User: What chemical problem does this site on YgiN, a quinol monooxygenase from Pseudomonas, pose for a nanobody?

Target: MFDQTVTQLALIRSRRGRSDELGAQLSTLLQPAHAAPGCLHCAVQRDAGDADLWLVHAVWSSRDALMSYLGSPQAQVFSVIIDNCSARELELRTLEGTFAAQEAAQRCAA

Starting nanobody: DVQLQASGGGSVQAGGSLRLSCVASQNVSRFSLVGWYRQVPGSQRERVALILEGVPQYAGSVEGRFTISRDNAKNSIYLQMNNLKPEDSAVYYCRALPGEFYWGQGTQVTVSS

Predicted structure:
């Protein structure tokens, strides 16, 4: 059986007036997730047309890598953020398919 | 809207067990996060146990003693609480997402020495 990249998308809606706080706390997830085994990319972005809606995007080299991360202490910080910011809505999707990162496409020397 | 009814609380001696139930008005398999929280009067509500994308998470104070589970056929979320201690006494609430944040009335657990 061949492993497949998986993408976890989290759509999180803040309460009115709490969007910047939610975004700042979600952004604290980036470095620990990026350091986790199998994380290929992660990002925290706000919807351009809806200031209360945030997207957390994480790409994992395999489903096993994602599930190991979800069972780790680092993933519990996500749940704490959802609680502390009183997020109104949360939707998670796990997507399968090919992911192509630009990491090998070359970075010019700065 | 999602409605959640928590039940199964009661009084028990320390070392005893209780099983809490939470019945949802909609199919629980659609929720990305389901869980149990508790609150002692005058304190902040604390996370007890939750399932995030099928992976359970537990507060350190209950790990090894409590087990969260979900039964999609019964639209129910459970918390099996074993080896209960007086500090586990609280009102227990269930929660599910996606959906509007709403705590409901909860169910009281009282553990006596």
């Amino acid at each position: 059986m061949f492993d497949q990249t998986v993408t976890q998308l989290a759509l999180i809606r803040s309460r009115r007036g709490r969007s910047d706080e939610l975004g700042a706390q979600l952004s604290t997830l980036l470095q620990p997730a990026h350091a986790a085994p199998g994380c290929l990319h992660c990002a925290v972005q706000r919807d351009a047309g809806d200031a209360d809606l945030w997207l957390v995007h994480a790409v994992w080299s395999s489903r096993d890598a994602l599930m190991s991360y979800l069972g780790s202490p680092q993933a519990q910080v996500f749940s704490v953020i959802i609680d502390n910011c009183s997020a109104r809505e949360l939707e998670l999707r796990t997507l399968e398919g090919t992911f192509a990162a630009q990491e090998a496409a070359q970075r010019c020397a700065a | 809207d999602v409605q959640l009814q928590a039940s199964g609380g009661g009084s028990v001696q320390a070392g005893g067990s209780l099983r809490l139930s939470c019945v949802a008005s909609q199919n629980v398999s659609r929720f990305s996060l389901v869980g149990w929280y508790r609150q002692v009067p005058g304190s902040q509500r604390e996370r007890v146990a939750l399932i995030l994308e099928g992976v359970p998470q537990y507060a350190g104070s209950v790990e090894g003693r409590f087990t969260i589970s979900r039964d999609n056929a019964k639209n129910s979320i459970y918390l099996q609480m074993n080896n209960l201690k007086p500090e586990d006494s609280a009102v227990y609430y269930c929660r599910a997402l996606p959906g509007e944040f709403y705590w409901g009335q909860g169910t009281q657990v009282t553990v006596s020495s």

Expert: The site spans helices and an adjacent strand, mixing greasy side chains (M67, L70, F78, I82, L90, L92) with polar and acidic ones (Q76, S79, D83, E89). A binder has to cover the former without stranding the latter away from water or a partner. Structures and outcomes here are all computed, with no lab measurement behind them. Numbering is sequential along each chain, not an antibody scheme, and each variant is compared with the incumbent, the best design so far.

User: What happens with S32N, E53L, Q57L and E100N, spread across the CDR loops?

Expert: The variant ranks lower, so the starting design stays. Originally S32 and E53 lie against the target's L92, Q57 hydrogen-bonds to target S79, and E100 sits near the like-charged target E89. The variant cannot be placed reliably, so its contacts are unknown and no single substitution can be blamed.

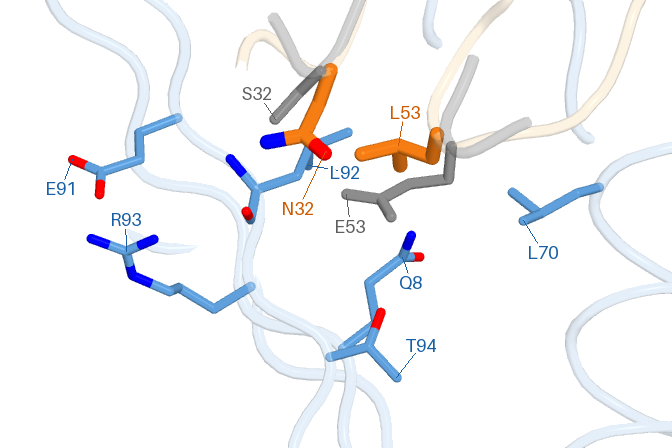
E53L and S32N near target L70, E91 and L92, with the variant laid onto the earlier pose (old side chains gray, new ones orange, target residues blue). Each close-up shows one of several predicted models, with close polar atoms joined by dashes; some don't hold up in repeat predictions, and the text doesn't count them.

User: And G99K, in CDR3?

Expert: Predicted binding is essentially unchanged, and the incumbent stands. Glycine grazes the target's R88 and E89, while lysine only brushes target E89, L90 and E91, forming no salt bridge despite the nearby acids.

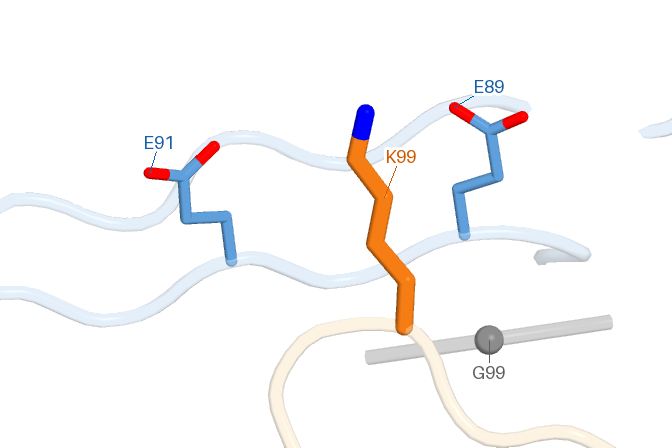
G99K beside target E89 and E91.

User: What about P98D, next door?

Expert: The modelled interface improves, making this the incumbent. Proline hardly touches the target's L90, and aspartate has no stable contact. However, the binder's G99 gains a backbone-to-backbone hydrogen bond with target L90, even as S32, L33 and L52 lose contacts with that strand. Removing the rigid proline ring may let CDR3 settle against the strand's edge.

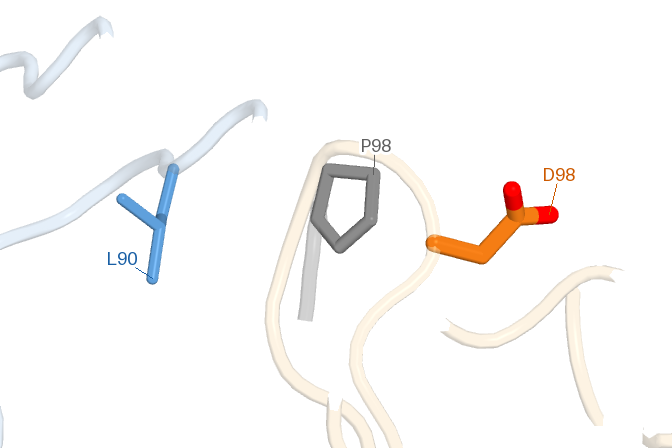
P98D near target L90.

User: How does L50Y fare in CDR2?

Expert: It is predicted to diminish binding sharply and is dropped. Leucine sits in faint contact with the target's helical S79, while the tyrosine variant has no trustworthy pose. The larger ring plausibly lacks room against the helix.

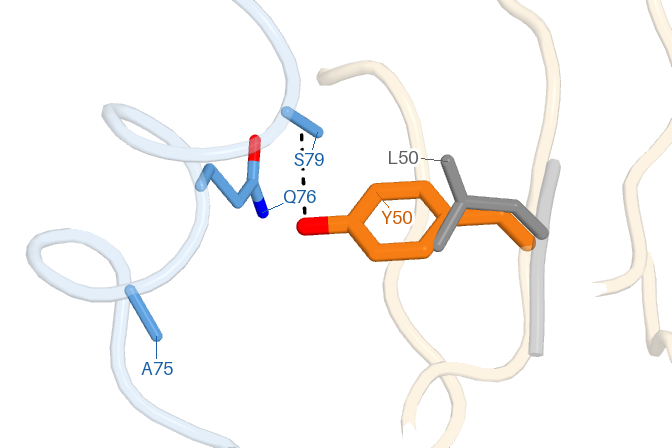
L50Y facing target A75, Q76 and S79.

User: Suppose Q57L comes with L97S and G99R.

Expert: That variant ranks far lower. In the incumbent, Q57 hydrogen-bonds to the target's S79 and L70 backbone, L97 rests on target L90, and G99 pairs with that residue's backbone. Leucine cannot make those side-chain hydrogen bonds and serine offers little greasy surface, but without a dependable pose these remain suspicions.

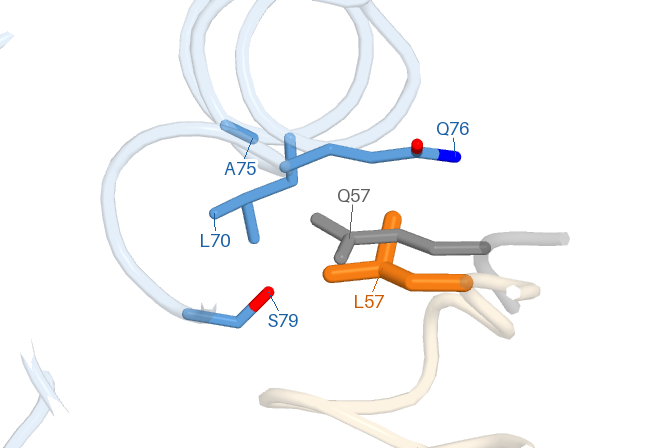
Q57L among target L70, Q76 and S79.

User: What do S32R, Q57P and R95F do?

Expert: Together they are expected to hurt. They replace a serine touching the target's L92, the hydrogen-bonding glutamine, and an arginine salt-bridged to target D83. The variant's placement is too uncertain to show which matters.

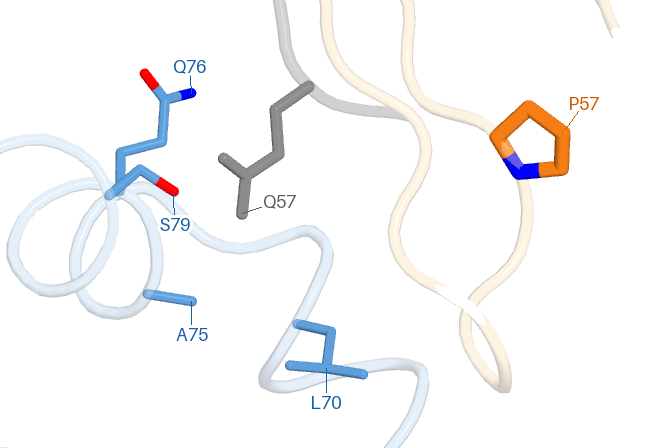
Q57P near target L70, Q76 and S79, with the variant superimposed on the earlier pose.

User: What if the only substitution is Q57N?

Expert: The modelled interface deteriorates badly, leaving the P98D design in place. Asparagine keeps the amide but is one carbon shorter, and no reliable pose emerges. Glutamine's reach toward the target's L70, Q76 and S79 therefore seems to matter, beyond simply being polar.

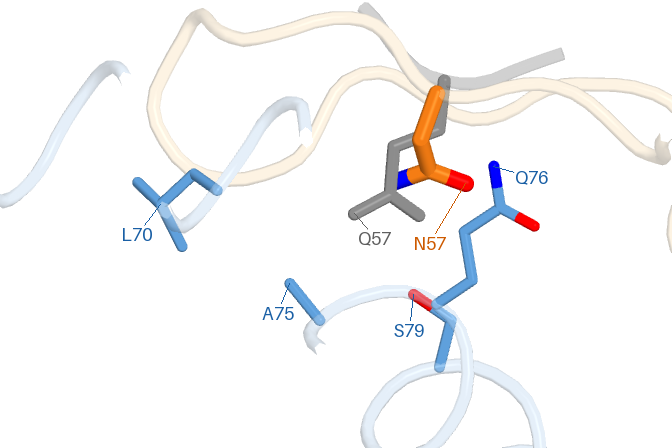
Q57N beside target L70, Q76 and S79.

User: How about E53L and G54E in CDR2, plus G99K?

Expert: This combination is predicted to boost binding and becomes the incumbent. Position 53 gives up a hydrogen bond to the target's T94, but leucine lies against target L70 as well as L92. E54 lightly meets target R63, where glycine had no steady contact, and K99 keeps the backbone bond to target L90. Since G99K alone made no difference earlier, the CDR2 pair is the likelier source, perhaps through better hydrophobic coverage.

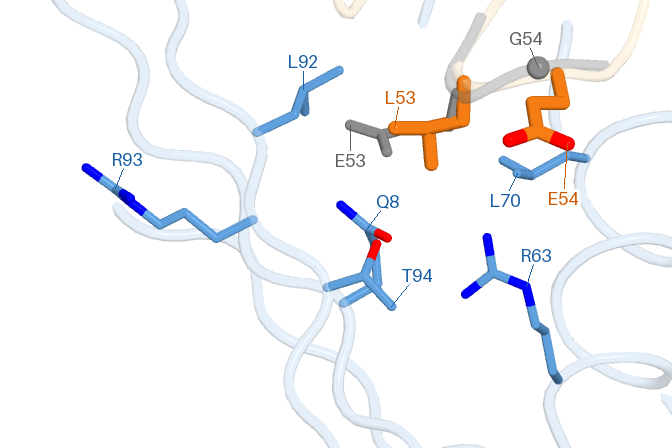
E53L and G54E near target R63, L70, L92 and T94.

User: What comes of L53A, R95M, E100M and F101Y?

Expert: They rank much lower and are discarded. Alanine at 53 loses the packing on the target's L70 and L92, and M95 forfeits the salt bridge to target D83. M100 merely skims target R88 and E89, while Y101 keeps target I82 but loses L90. Thinner hydrophobic coverage could explain it, though the effects cannot be separated.

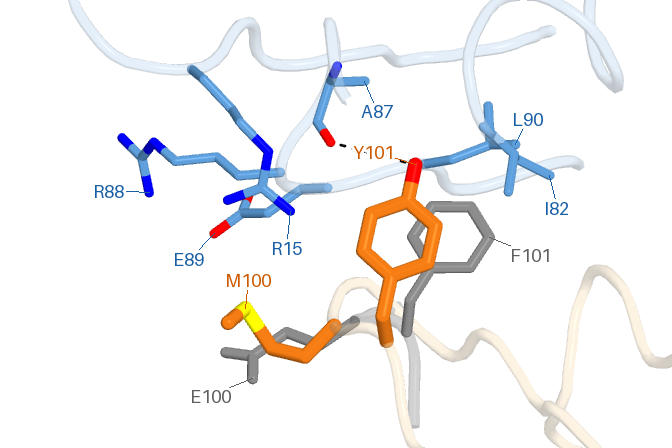
F101Y and E100M near target I82, R88, E89 and L90.

User: And L33I, V55L, R95L and L97I?

Expert: The set is expected to help, and it is carried forward. In CDR1, I33 packs against the target's I82, L90 and L92, where leucine had no lasting contact. I97 adds target I82 to its L90 contact, and L55, like valine, covers target M67 and L70. L95 hardly reaches target I82, and the salt bridge from this position to D83 is gone, as is the binder's Q57 bond to target S79. Meanwhile the binder's Y37 settles on target I82, and R47 and L50 on target S79. A more continuous nonpolar surface apparently outweighs the polar losses, though no substitution is isolated.

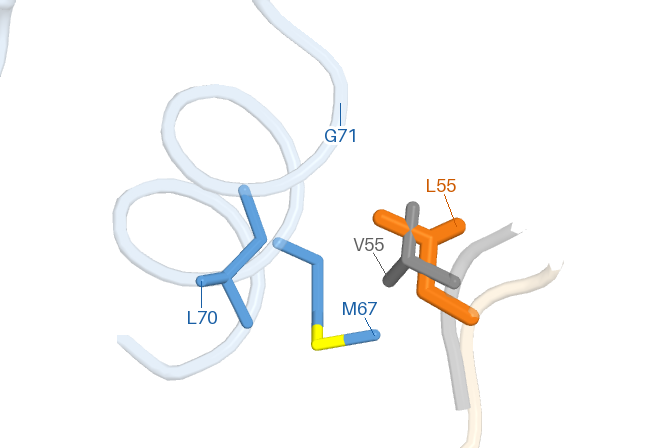
V55L against target M67, L70 and G71.

User: What is the effect of S32E, L50T, L55H and L95K?

Expert: Predicted binding diminishes. E32 hydrogen-bonds to the target's L92 backbone, which serine only grazed, and K95 forms a salt bridge with target D83. But T50 draws back from target S79, H55 trades target M67 for G71, and the binder's I33 and Y37 both lose target I82. The new polar bonds seem not to repay the lost packing.

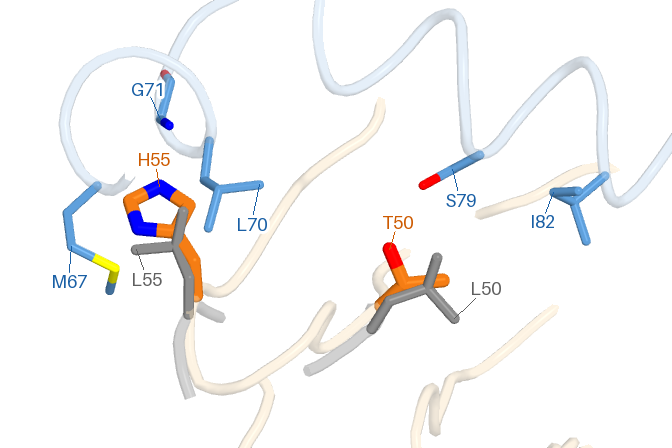
L55H and L50T near target M67, L70, S79 and I82.

User: Where do L52F, L53R, L95M and D98F land?

Expert: Far below the incumbent in the ranking. F52 keeps the target's F78 and L92 but loses L70, and R53 swaps packing on target L92 for a hydrogen bond to T94. M95 is as marginal a contact as leucine, and F98 loses aspartate's faint touch on the strand. Uncovering the target's leucines is a plausible cause, though unproven.

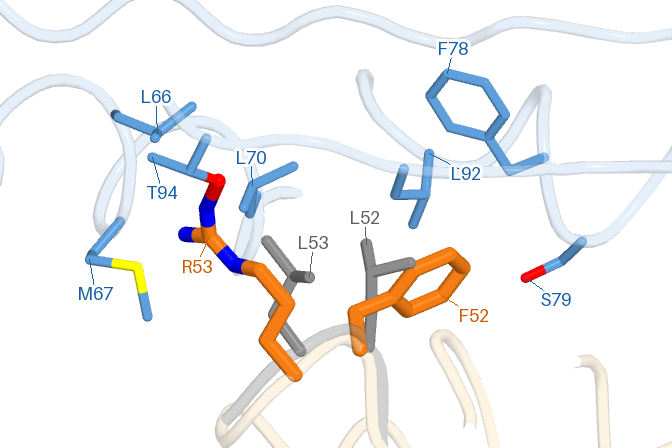
L52F and L53R near target L70, F78, L92 and T94.

User: What about P56L with E100N?

Expert: This variant ranks higher and takes over as incumbent. Neither residue at CDR2 position 56 makes steady contact. At 100, a neutral amide replaces a carboxylate close to the target's E89, probably easing repulsion, although losing the proline could also help indirectly.

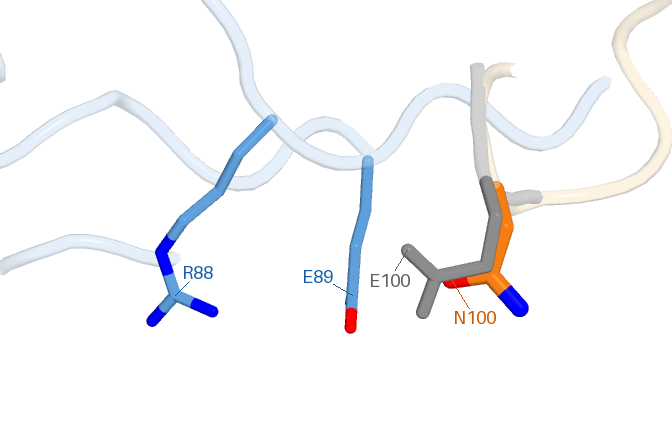
E100N beside target R88 and E89.

User: How does F101W do in CDR3?

Expert: It is expected to hurt a great deal. Phenylalanine nestles among the target's I82, R88, E89 and L90, whereas tryptophan keeps only I82 and R88, and the binder's R47 slips off target S79. Tyrosine also lost target L90 earlier, suggesting a space that suits the plain phenyl ring.

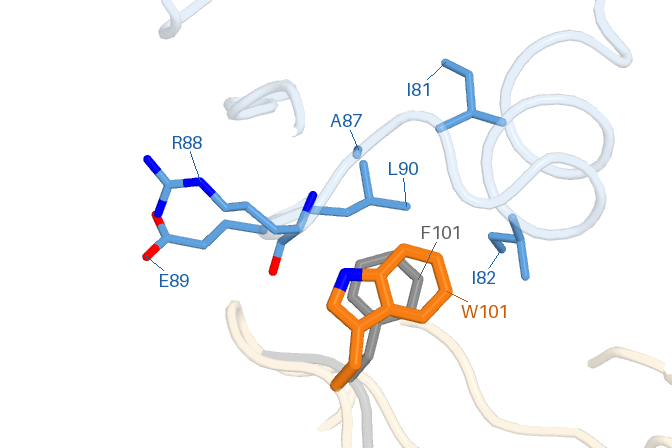
F101W among target I82, R88, E89 and L90.

User: And V28I, in CDR1?

Expert: The ranking holds about level, so valine stays. Neither side chain makes stable contact with the target, so the extra carbon presumably has nothing to bury.

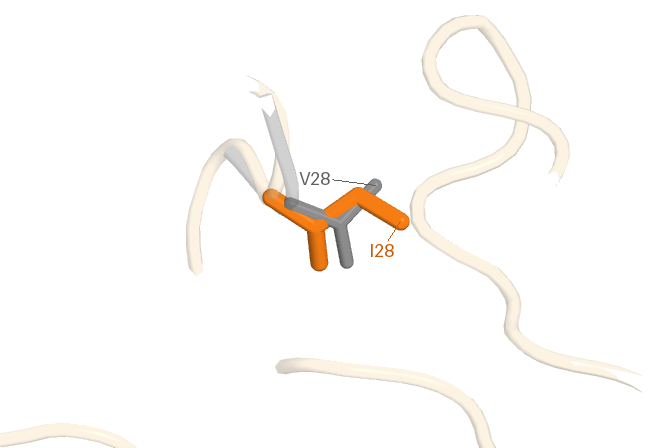
V28I, with no target residue close enough to draw.

User: What does L50T do by itself?

Expert: The modelled interface deteriorates. Threonine loses leucine's contact with the target's S79, the framework's R47 loses its salt bridge to target D83, and the binder's L53 leaves target L92. Taken with the tyrosine result, this suggests leucine is a well-sized spacer that helps seat other contacts.

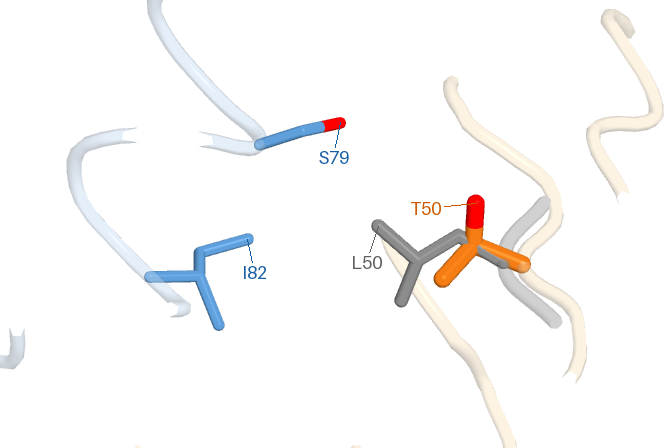
L50T near target S79 and I82.

User: And L95K by itself?

Expert: It is predicted to diminish binding severely. Where leucine just grazes the target's I82, lysine hydrogen-bonds to that residue's backbone, without bridging to target D83. The binder's Q57 regains target S79, but Y37 loses target I82, and R47 and L50 come off S79. A charge here appears to unsettle the surrounding packing, although arginine was accommodated before that packing formed.

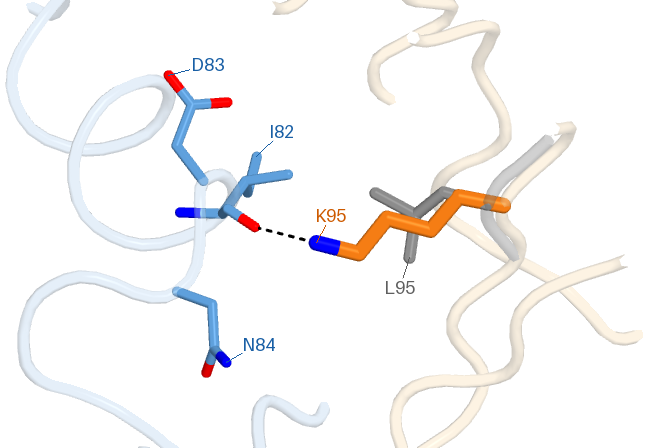
L95K near target I82, D83 and N84.

User: What happens with Q57L, I97G and K99R?

Expert: The variant ranks far lower and is set aside. R99 keeps lysine's contacts and adds a salt bridge to the target's E89. However, L57 loses the hydrogen bond to target Q76, and G97 abandons target I82 and L90. Those losses likely outweigh the new ion pair.

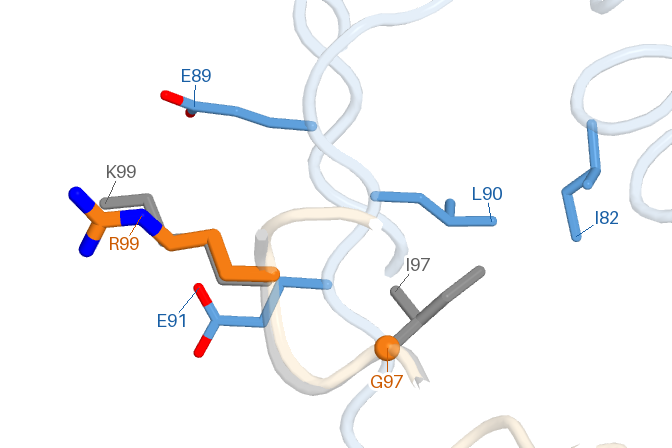
K99R and I97G near target I82, E89, L90 and E91.

User: Which design comes out best overall?

Expert: The one carrying L33I, E53L, G54E, V55L, P56L, R95L, L97I, P98D, G99K and E100N. It ranks far above the start, with a confidently predicted interface, though whether it really binds is unknown.

Its sequence: DVQLQASGGGSVQAGGSLRLSCVASQNVSRFSIVGWYRQVPGSQRERVALILLELLQYAGSVEGRFTISRDNAKNSIYLQMNNLKPEDSAVYYCLAIDKNFYWGQGTQVTVSS

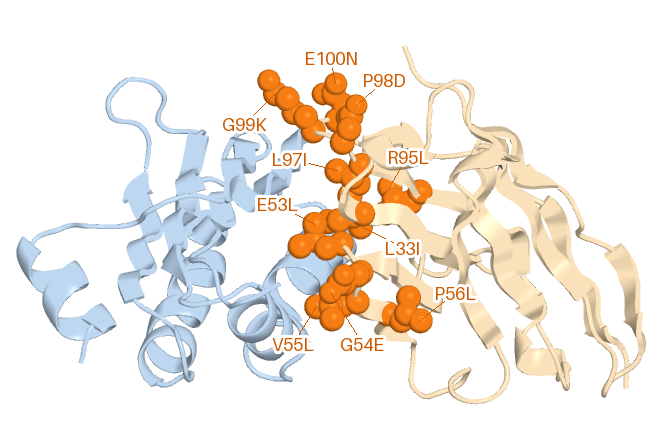
The whole final complex, with the target pale blue, the binder pale orange and side chains that differ from the start as orange spheres.

User: So what does this target want from a binder?

Expert: The predictions favor close-fitting hydrophobic coverage. The binder's I33, I97 and F101 cover target I82 and L90, while its leucines at 52, 53 and 55 spread over target M67, L70, F78 and L92. Much of this arrives in combinations, so the pattern is better supported than any one substitution. Single substitutions do support leucine at 50 and 95, phenylalanine at 101 and glutamine at 57.

Polar contacts complete the modelled interface: binder Q57 to target Q76, framework Y37 and R47 to target D83, binder E54 to target R63, and the backbone at binder position 99 to target L90. The predictions prefer aspartate over proline at 98 and, less certainly, a neutral residue at 100. They disfavor bulkier rings at 50 or 101, shorter side chains at 50 or 57, lysine at 95, and salt bridges gained at the expense of packing.